# Substitutions in a minibinder against a SHOCT domain-containing protein

The target is a bacterial SHOCT domain-containing protein.

Target sequence: MKHIFPIILLFLVGSCSTTTTHVGSVEKTENGHEYSIKETKTGFIVAGHYNEYQFVRNSKNGFIGCMRVINNAAREHAESMNKEIELPKWDEIEIIDHGRDIISAIMNVNCKHEYKFVNKQKGVVEKLTELKSLYDSGALTEQEYELSKKKLLSE

Starting binder: MSEGDKPVLFMVHADKKEGESYDESLERILKGIEKLKELQKEGKISYFEVPSIGVEPDEPAINAIIKAVDVEEVKKVVEENGMSLFRLSQQ

Co-folded model of the target and the binder:
């Protein structure tokens, strides 16, 4: 009976793959999904866990759900740092693992992506477009609009 | 192990698009699969498996597992045929 407990050693190899889904302290979304963030020199990594009940298995919905979790977390994190990031296409986000539990019918998906800061400033055209929109809406007087436009064009 | 040009593991997903008939969807999906098989013959895909087919009789759908050697060409074929590509982790 002494040999029953050594079986745990086999889980160490399998469990290492699941630890790659969390890269830091685990946060929860409003919907109860999980994510974690790790800062890097050029941006940050977001790892996420998505789950949903699926009476009929649908891996695509699980993948998209996970991608939304980490994209939303990344957008909020970048905004909190006053930084810009480029959002990835679906084929750029890594699905770490996925599966539907037979008993609970819960689809679980783990995904990860490294987001990079971008050093883009709004161009003069974009700034002028915003300024025009403010003027057209009545948020600026004609004098304010002309002074701001002159400043933008002289830069 | 992570060095060099290792093939990238993808799931290719295709299902009926809004506004397509069953036959239109099936034709588009099968055409996309045939083009991916052509890429496999050219060595641009090193592994191709279709582990699942759509379960609804009036809604064709397919999931294929591939290892893409020429990732950009695979993306092009997938997009041109209205299919989706999901990157899977390789362990």
């Amino acid at each position: 009976m002494k040999h029953i407990f050594p079986i745990i050693l086999l889980f160490l190899v399998g469990s290492c793959s699941t630890t790659t889904t969390h890269v830091g302290s685990v946060e929860k979304t409003e919907n109860g999904h999980e994510y974690s963030i790790k800062e890097t020199k050029t941006g940050f990594i977001v790892a996420g866990h998505y789950n949903e009940y699926q009476f009929v298995r649908n891996s695509k919905n699980g993948f998209i759900g996970c991608m939304r979790v980490i994209n939303n977390a990344a957008r909020e994190h970048a905004e909190s740092m006053n930084k810009e990031i480029e959002l990835p296409k679906w084929d750029e986000i890594e699905i770490i693992d996925h599966g539907r539990d037979i008993i609970s019918a819960i689809m679980n998906v783990n995904c990860k992506h490294e987001y990079k800061f971008v050093n883009k400033q709004k161009g003069v055209v974009e700034k002028l477009t915003e300024l025009k929109s403010l003027y057209d809406s009545g948020a600026l007087t004609e004098q304010e609009y002309e002074l701001s436009k002159k400043k933008l064009l002289s830069e | 192990m992570s060095e060099g040009d290792k093939p990238v593991l993808f799931m290719v997903h295709a299902d009926k698009k809004e506004g397509e008939s069953y036959d239109e969807s099936l034709e588009r999906i099968l055409k996309g699969i045939e083009k991916l098989k052509e890429l496999q013959k050219e060595g641009k895909i090193s592994y191709f498996e279709v582990p699942s087919i759509g379960v609804e009789p009036d809604e064709p759908a397919i999931n294929a597992i591939i290892k893409a050697v020429d990732v950009e060409e695979v993306k092009k074929v997938v997009e041109e045929n209205g299919m989706s590509l999901f990157r899977l982790s390789q362990q």

All structures and binding outcomes here are computed predictions, not measurements.

## Step 1: D15Q, E79P, R87L, L88V

With the starting design as the baseline, D15Q, E79P, R87L and L88V together lower predicted affinity. Originally, binder Asp15 forms a salt bridge with target Lys60, and binder Glu79 sits near the like-charged target Asp91. On the binder's fifth strand, Arg87 rests against target Glu94 and pairs its backbone with target Ile95, while Leu88 packs against target Phe63 and Ile95.

The variant has no reliable pose. A lost salt bridge, a proline in a helix or a smaller side chain at 88 could each outweigh any relief of charge repulsion. The start remains the working design.

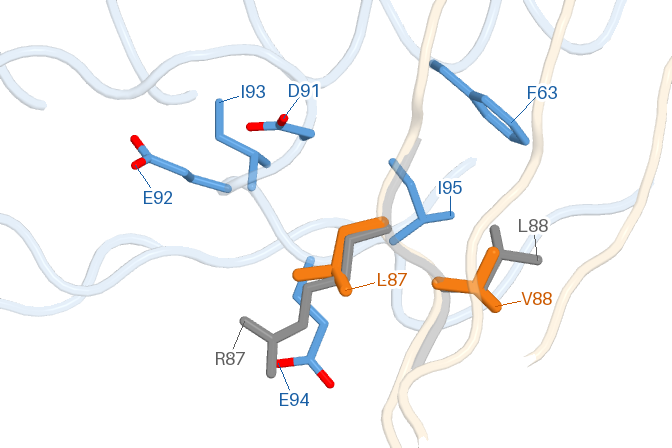
R87L and L88V overlaid on the earlier pose near target Phe63, Glu94 and Ile95, with old side chains gray, new ones orange and target residues blue. In every panel, a dashed line is a polar contact in that particular model; the text follows the consensus of the predictions, so the two can differ.

## Step 2: L85S, S89D

L85S with S89D appears detrimental to predicted binding. Binder Leu85 only grazes target Trp90 and Asp91, whereas Ser89, in a binder loop, hydrogen-bonds to target Glu94, packs against Glu94 and Ile96, and pairs with the backbone of Ile95. The variant cannot be placed with confidence. Aspartate may repel target Glu94, and serine at 85 may loosen the binder's fold. Neither is kept.

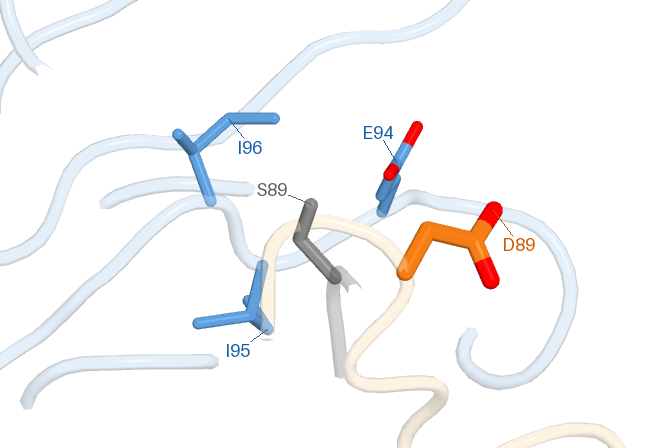
S89D overlaid on the earlier pose beside target Glu94, Ile95 and Ile96.

## Step 3: D15E, S84W

In this model, D15E and S84W appear to leave the binder better at binding the target. On the binder's first strand, Glu15 keeps the salt bridge to target Lys60 and now also packs against it. On the fifth, Ser84 touches only target Trp90, while Trp84 reaches Lys60 too. The pair plausibly suits both parts of a lysine, offering an acid for its charged tip and a ring for its hydrocarbon stem. Both enter the working design.

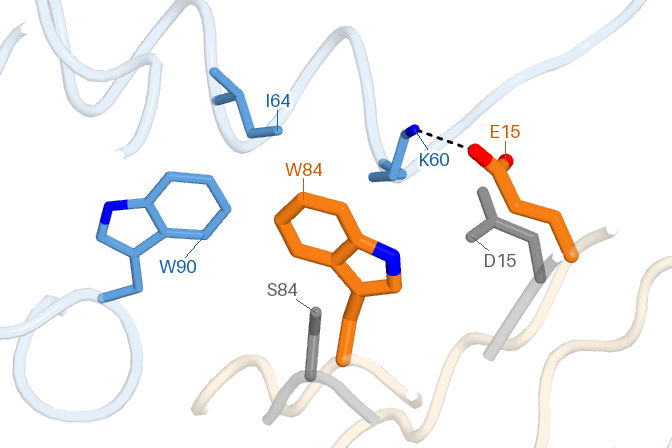
S84W and D15E with target Lys60, Ile64 and Trp90.

## Step 4: K75R, S89N

Relative to the working design, K75R and S89N keep predicted affinity about at baseline. In the binder's second helix, Arg75 preserves the lysine's packing and salt bridge with target Asp91, but approaches the positive target Lys89. Binder Asn89 reproduces the serine's contacts with target Glu94, Ile95 and Ile96. Similar chemistry seems to do a similar job, and neither substitution is carried forward.

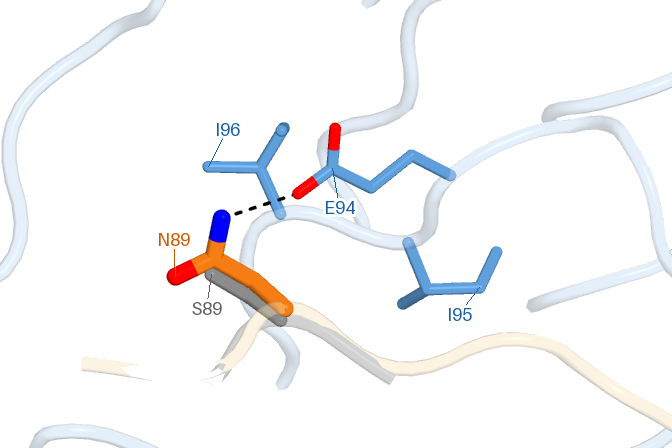
S89N beside target Glu94, Ile95 and Ile96, with the old binder overlaid on the new pose.

## Step 5: W84R, F86M

W84R with F86M appears severely detrimental to modelled binding. Binder Phe86 sits among target Lys60, Phe63, Ile64, Met67 and Trp90, a largely hydrophobic patch whose edge binder Trp84 also covers. No dependable pose emerges for the variant. Flexible methionine probably fills the patch less well than a flat ring, and arginine would bring positive charge toward target Lys60. Both aromatic residues stay.

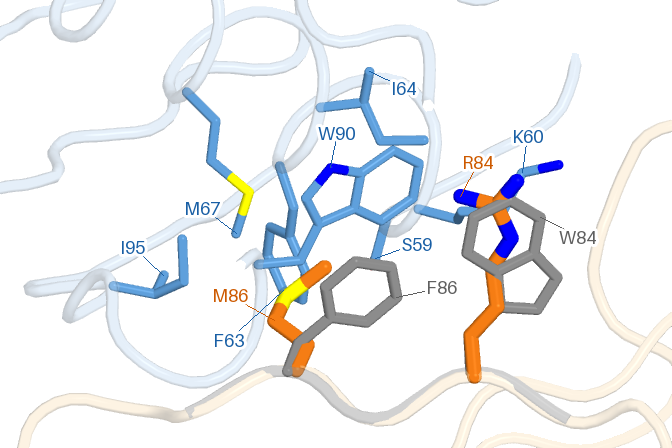
F86M and W84R overlaid on the earlier pose among target Lys60, Phe63, Ile64, Met67 and Trp90.

## Step 6: G54Q, N63E

G54Q and N63E leave the binder better at binding the target in the model. Neither Gly54, on the binder's third strand, nor Asn63, on its fourth, has a steady target contact. Now Gln54 brushes target Val56 and Arg57, and Glu63 hydrogen-bonds to both the backbone and side chain of target Ser59. The longer polar side chains seem to widen the interface toward a target loop and the start of the following helix. Both are kept.

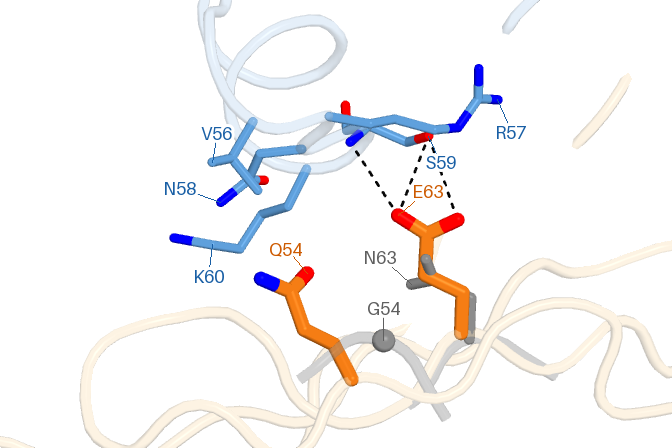
N63E and G54Q with target Val56, Arg57, Asn58, Ser59 and Lys60.

## Step 7: E15D, R87Q

Against the working design, E15D and R87Q lower expected affinity. Binder Asp15 retains the salt bridge with target Lys60 but loses the glutamate's packing, while binder Gln87 keeps the arginine's backbone hydrogen bond to target Ile95. The shorter acid may be responsible, although removing a positive charge near target Glu92 and Glu94 could also matter. Both are dropped.

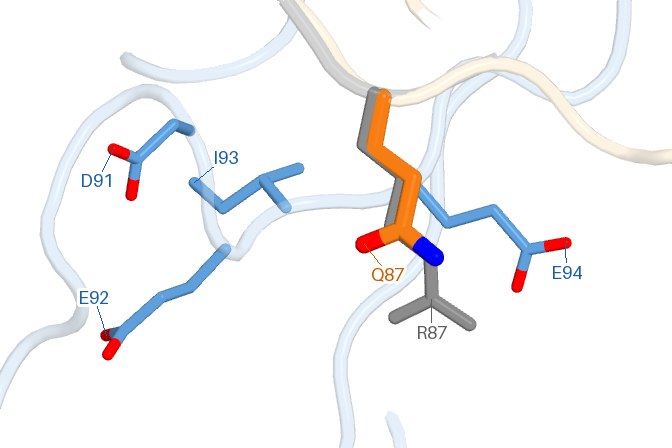
R87Q near target Asp91, Glu92, Ile93 and Glu94.

## Step 8: E15D, S89G

E15D with S89G appears harmful to predicted binding. Binder Asp15 again holds the salt bridge to target Lys60 without packing against it. Binder Gly89 still pairs with the backbone of target Ile95, but gives up the serine's hydrogen bond to Glu94 and its packing against Glu94 and Ile96. Either position could explain the decline, and glycine may also make this loop floppier. The working design is unchanged.

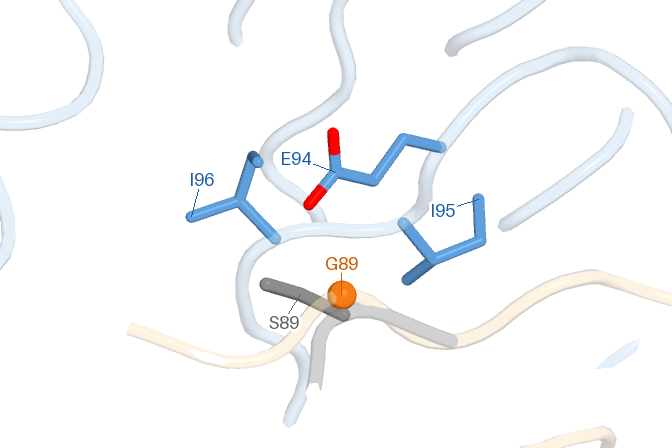
S89G beside target Glu94, Ile95 and Ile96.

## Step 9: E15M, L88F

In this model, E15M and L88F appear to leave the binder worse at binding the target. Uncharged Met15 loses the salt bridge and packing with target Lys60 and merely skims target Asn58. Binder Phe88 keeps the leucine's contacts with target Phe63 and Ile95 and adds His98.

Elsewhere, binder Met11 loses its packing against target Ser59, binder Glu63 its bond to that residue's backbone, and binder Ser89 its contact with target Ile96. These scattered losses suggest a shift in how the binder sits. Neither substitution is kept.

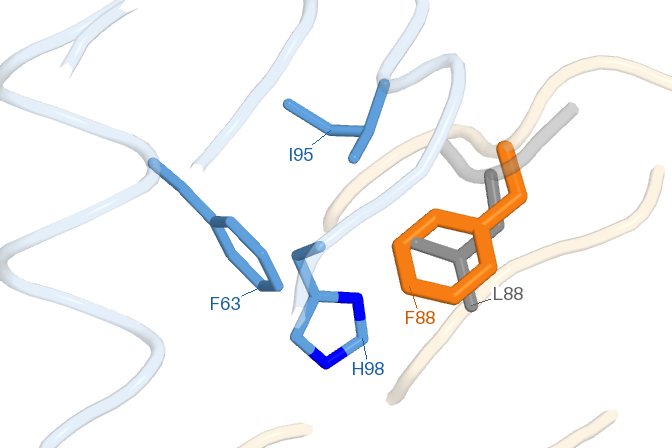
L88F with target Phe63, Ile95 and His98.

## Step 10: M11F, D23S, A61I, A64I

With the working design as the baseline, M11F, D23S, A61I and A64I raise predicted affinity. On the binder's first strand, Phe11 retains the methionine's packing against target Ser59 and Phe63 and also reaches His98. On the fourth, Ile61 lightly touches target Arg57 and Asn58, where alanine has no steady contact. Binder positions 23 and 64 have none before or after.

Binder Arg87 also gains a hydrogen bond to the backbone of target Glu92, while binder Leu88 leaves target Phe63. A new ring beside two target rings is a plausible source of the gain, but its effect is not isolated. All four are carried forward.

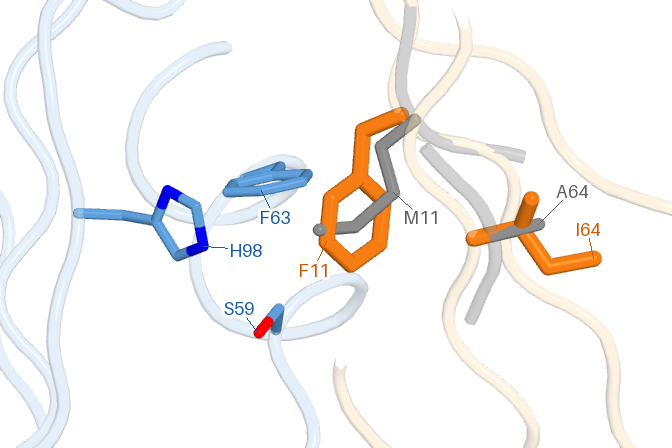
M11F and A64I, with target Ser59, Phe63 and His98.

## Step 11: F11N, F86L

F11N with F86L appears highly detrimental to computed binding. The binder's Phe11 and Phe86 both meet target Phe63, with Phe11 extending to His98 and Phe86 to Ile64, Met67 and Trp90. The variant yields no trustworthy pose. Small, polar asparagine and a leucine lacking the ring's breadth probably cover this surface poorly. Both phenylalanines remain.

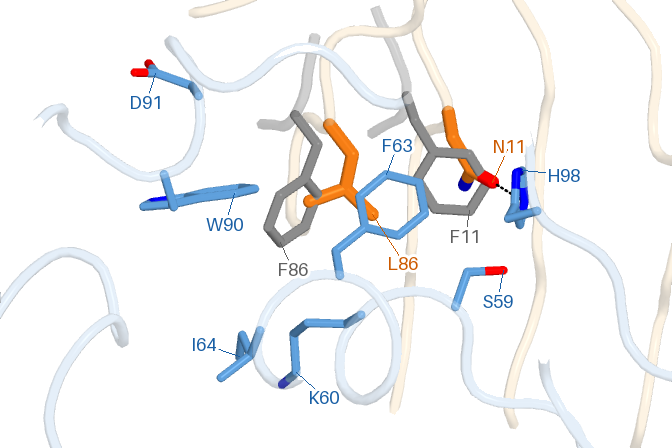
F86L and F11N overlaid on the earlier pose near target Phe63, Ile64, Trp90 and His98.

## Step 12: K17L, S25A

As modelled, K17L and S25A leave the binder about as good at binding as before. Position 17, in a binder loop, and position 25, in its first helix, make no lasting target contact in either form. Binder Trp84 loses a contact with target Ile64 at no evident cost. The pair is not adopted.

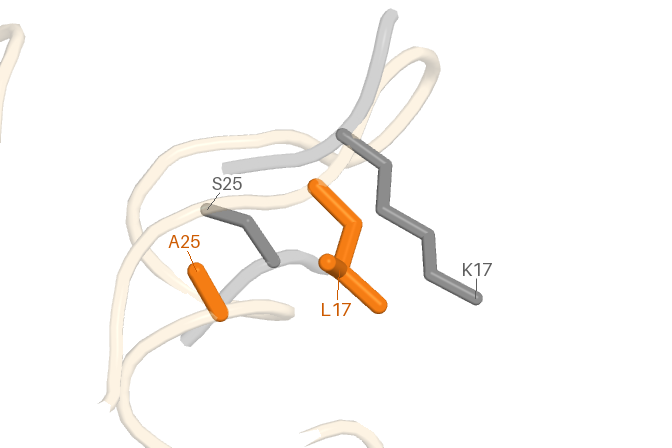
K17L and S25A, with no target residue close enough to draw.

## Step 13: K37R, E49K

Compared with the working design, K37R and E49K keep expected affinity near baseline. These sites, in the binder's first helix and second strand, engage the target neither before nor after, which may be why even a charge reversal is tolerated. Packing slips between binder Trp84 and target Ile64, and between binder Leu85 and target Asp91. The working design stays as it is.

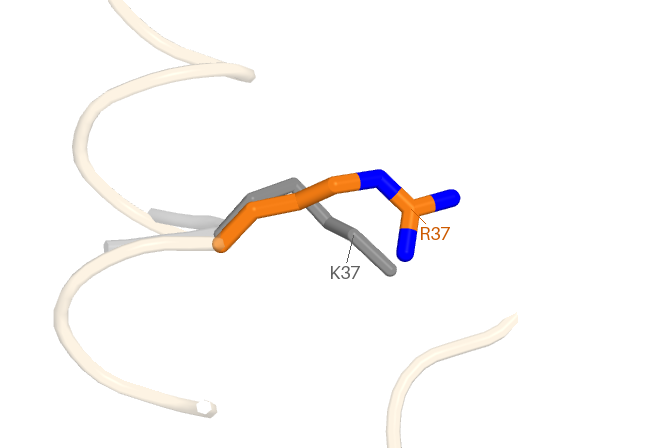
K37R, with no target residue near enough to show.

## Step 14: F11Y, E15M, I61T, S89L

F11Y, E15M, I61T and S89L together appear very damaging to predicted binding. With no reliable pose, only the old contacts offer clues. Met15 cannot form the salt bridge to target Lys60, and Leu89 lacks the hydroxyl that bonds to target Glu94. Tyr11 would add a polar group near target Phe63 and His98, and Thr61 would alter a light contact with target Arg57 and Asn58. Their shares cannot be separated, and none is kept.

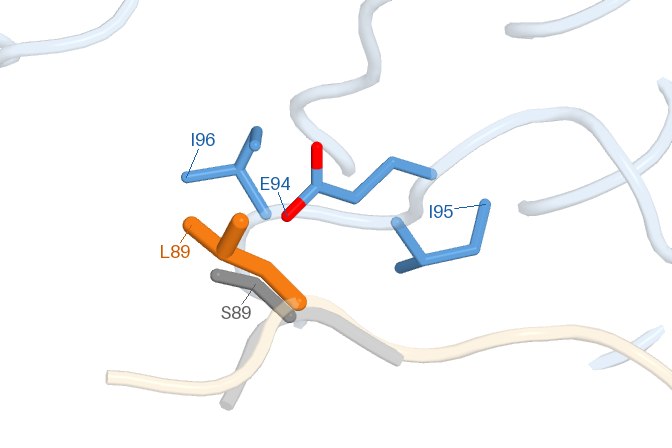
S89L overlaid on the earlier pose beside target Glu94, Ile95 and Ile96.

## Step 15: K17L, P60I

In this model, K17L and P60I appear to make the binder better at binding the target. Neither position steadily touches the target before or after. Binder Ile61, however, now packs against target Asn58, while binder Trp84 loses target Ile64. Replacing proline may regularize the fourth strand and seat its neighbor better. That reading fits the neutral result of step 12, which also includes K17L, but P60I is never tried alone. Both join the working design.

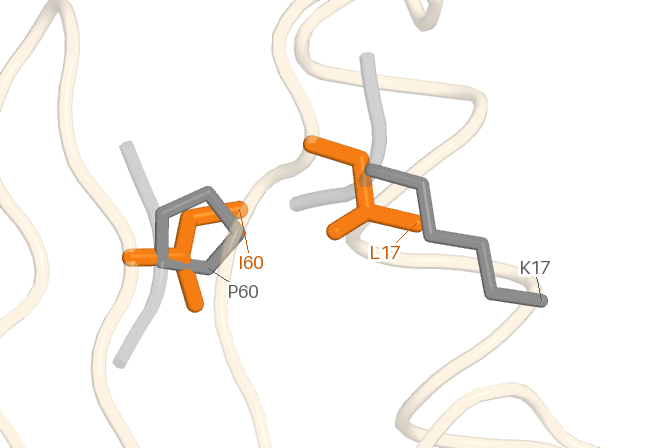
K17L and P60I, with no target residue within drawing range.

## Step 16: E56L, K67L

Relative to the working design, E56L and K67L raise predicted affinity. On the binder's third strand, Glu56 has no steady target contact, whereas Leu56 packs against target Val56, a natural partner for a nonpolar side chain. Position 67, on the fourth strand, stays out of contact, so the interface does not explain any part it plays. Both are kept.

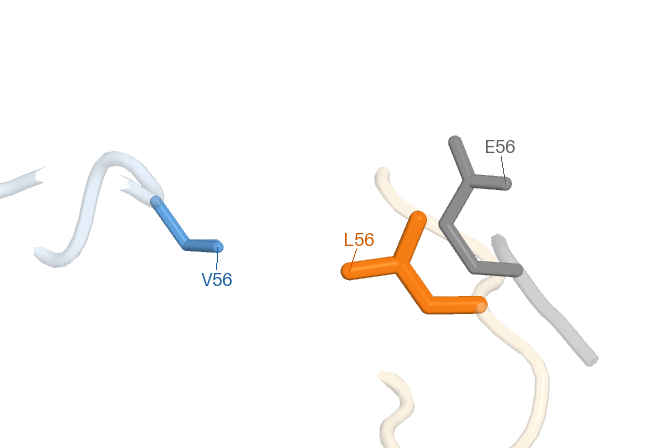
E56L beside target Val56.

## The final design and what the target favors

The design from step 16 is the best overall and is predicted to bind far better than the start. It carries M11F, D15E, K17L, D23S, G54Q, E56L, P60I, A61I, N63E, A64I, K67L and S84W.

Final binder: MSEGDKPVLFFVHAEKLEGESYSESLERILKGIEKLKELQKEGKISYFEVPSIQVLPDEIIIEIIILAVDVEEVKKVVEENGMWLFRLSQQ

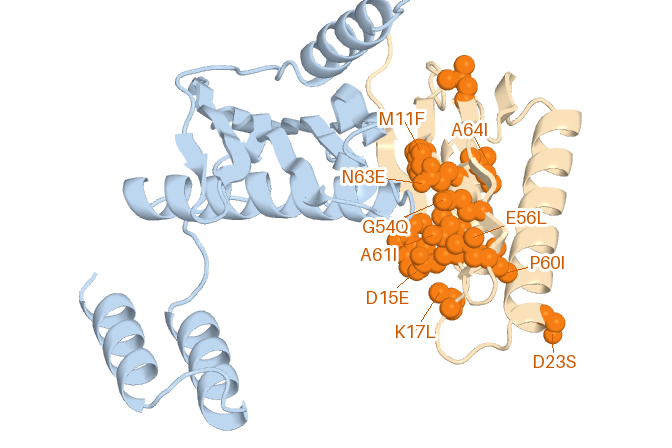
The final complex, with the target pale blue, the binder pale orange and side chains that differ from the start as orange spheres.

The predictions favor an aromatic center: binder Phe86 on target Phe63, Ile64, Met67 and Trp90, and binder Phe11 on target Ser59, Phe63 and His98. Next to it, target Lys60 is served by a glutamate at binder position 15 and by packing from binder His13 and Trp84.

Along the target's strand, they favor backbone pairing of binder Arg87 and Ser89 with target Ile95, which binder Leu88 also packs against. The nearby target acids suit positive residues at binder positions 75 and 87 and a small, neutral hydrogen-bonding side chain at 89. At the target's loop, binder Leu56 covers Val56, binder Gln54 bonds to the backbone of Arg57, and binder Glu63 forms a salt bridge with Arg57 while bonding to Ser59.

The predictions disfavor variants that remove the rings at binder positions 11, 84 or 86, shorten or neutralize Glu15, or put aspartate, glycine or leucine at 89. Because every substitution is tried alongside others, these preferences are inferences from combinations.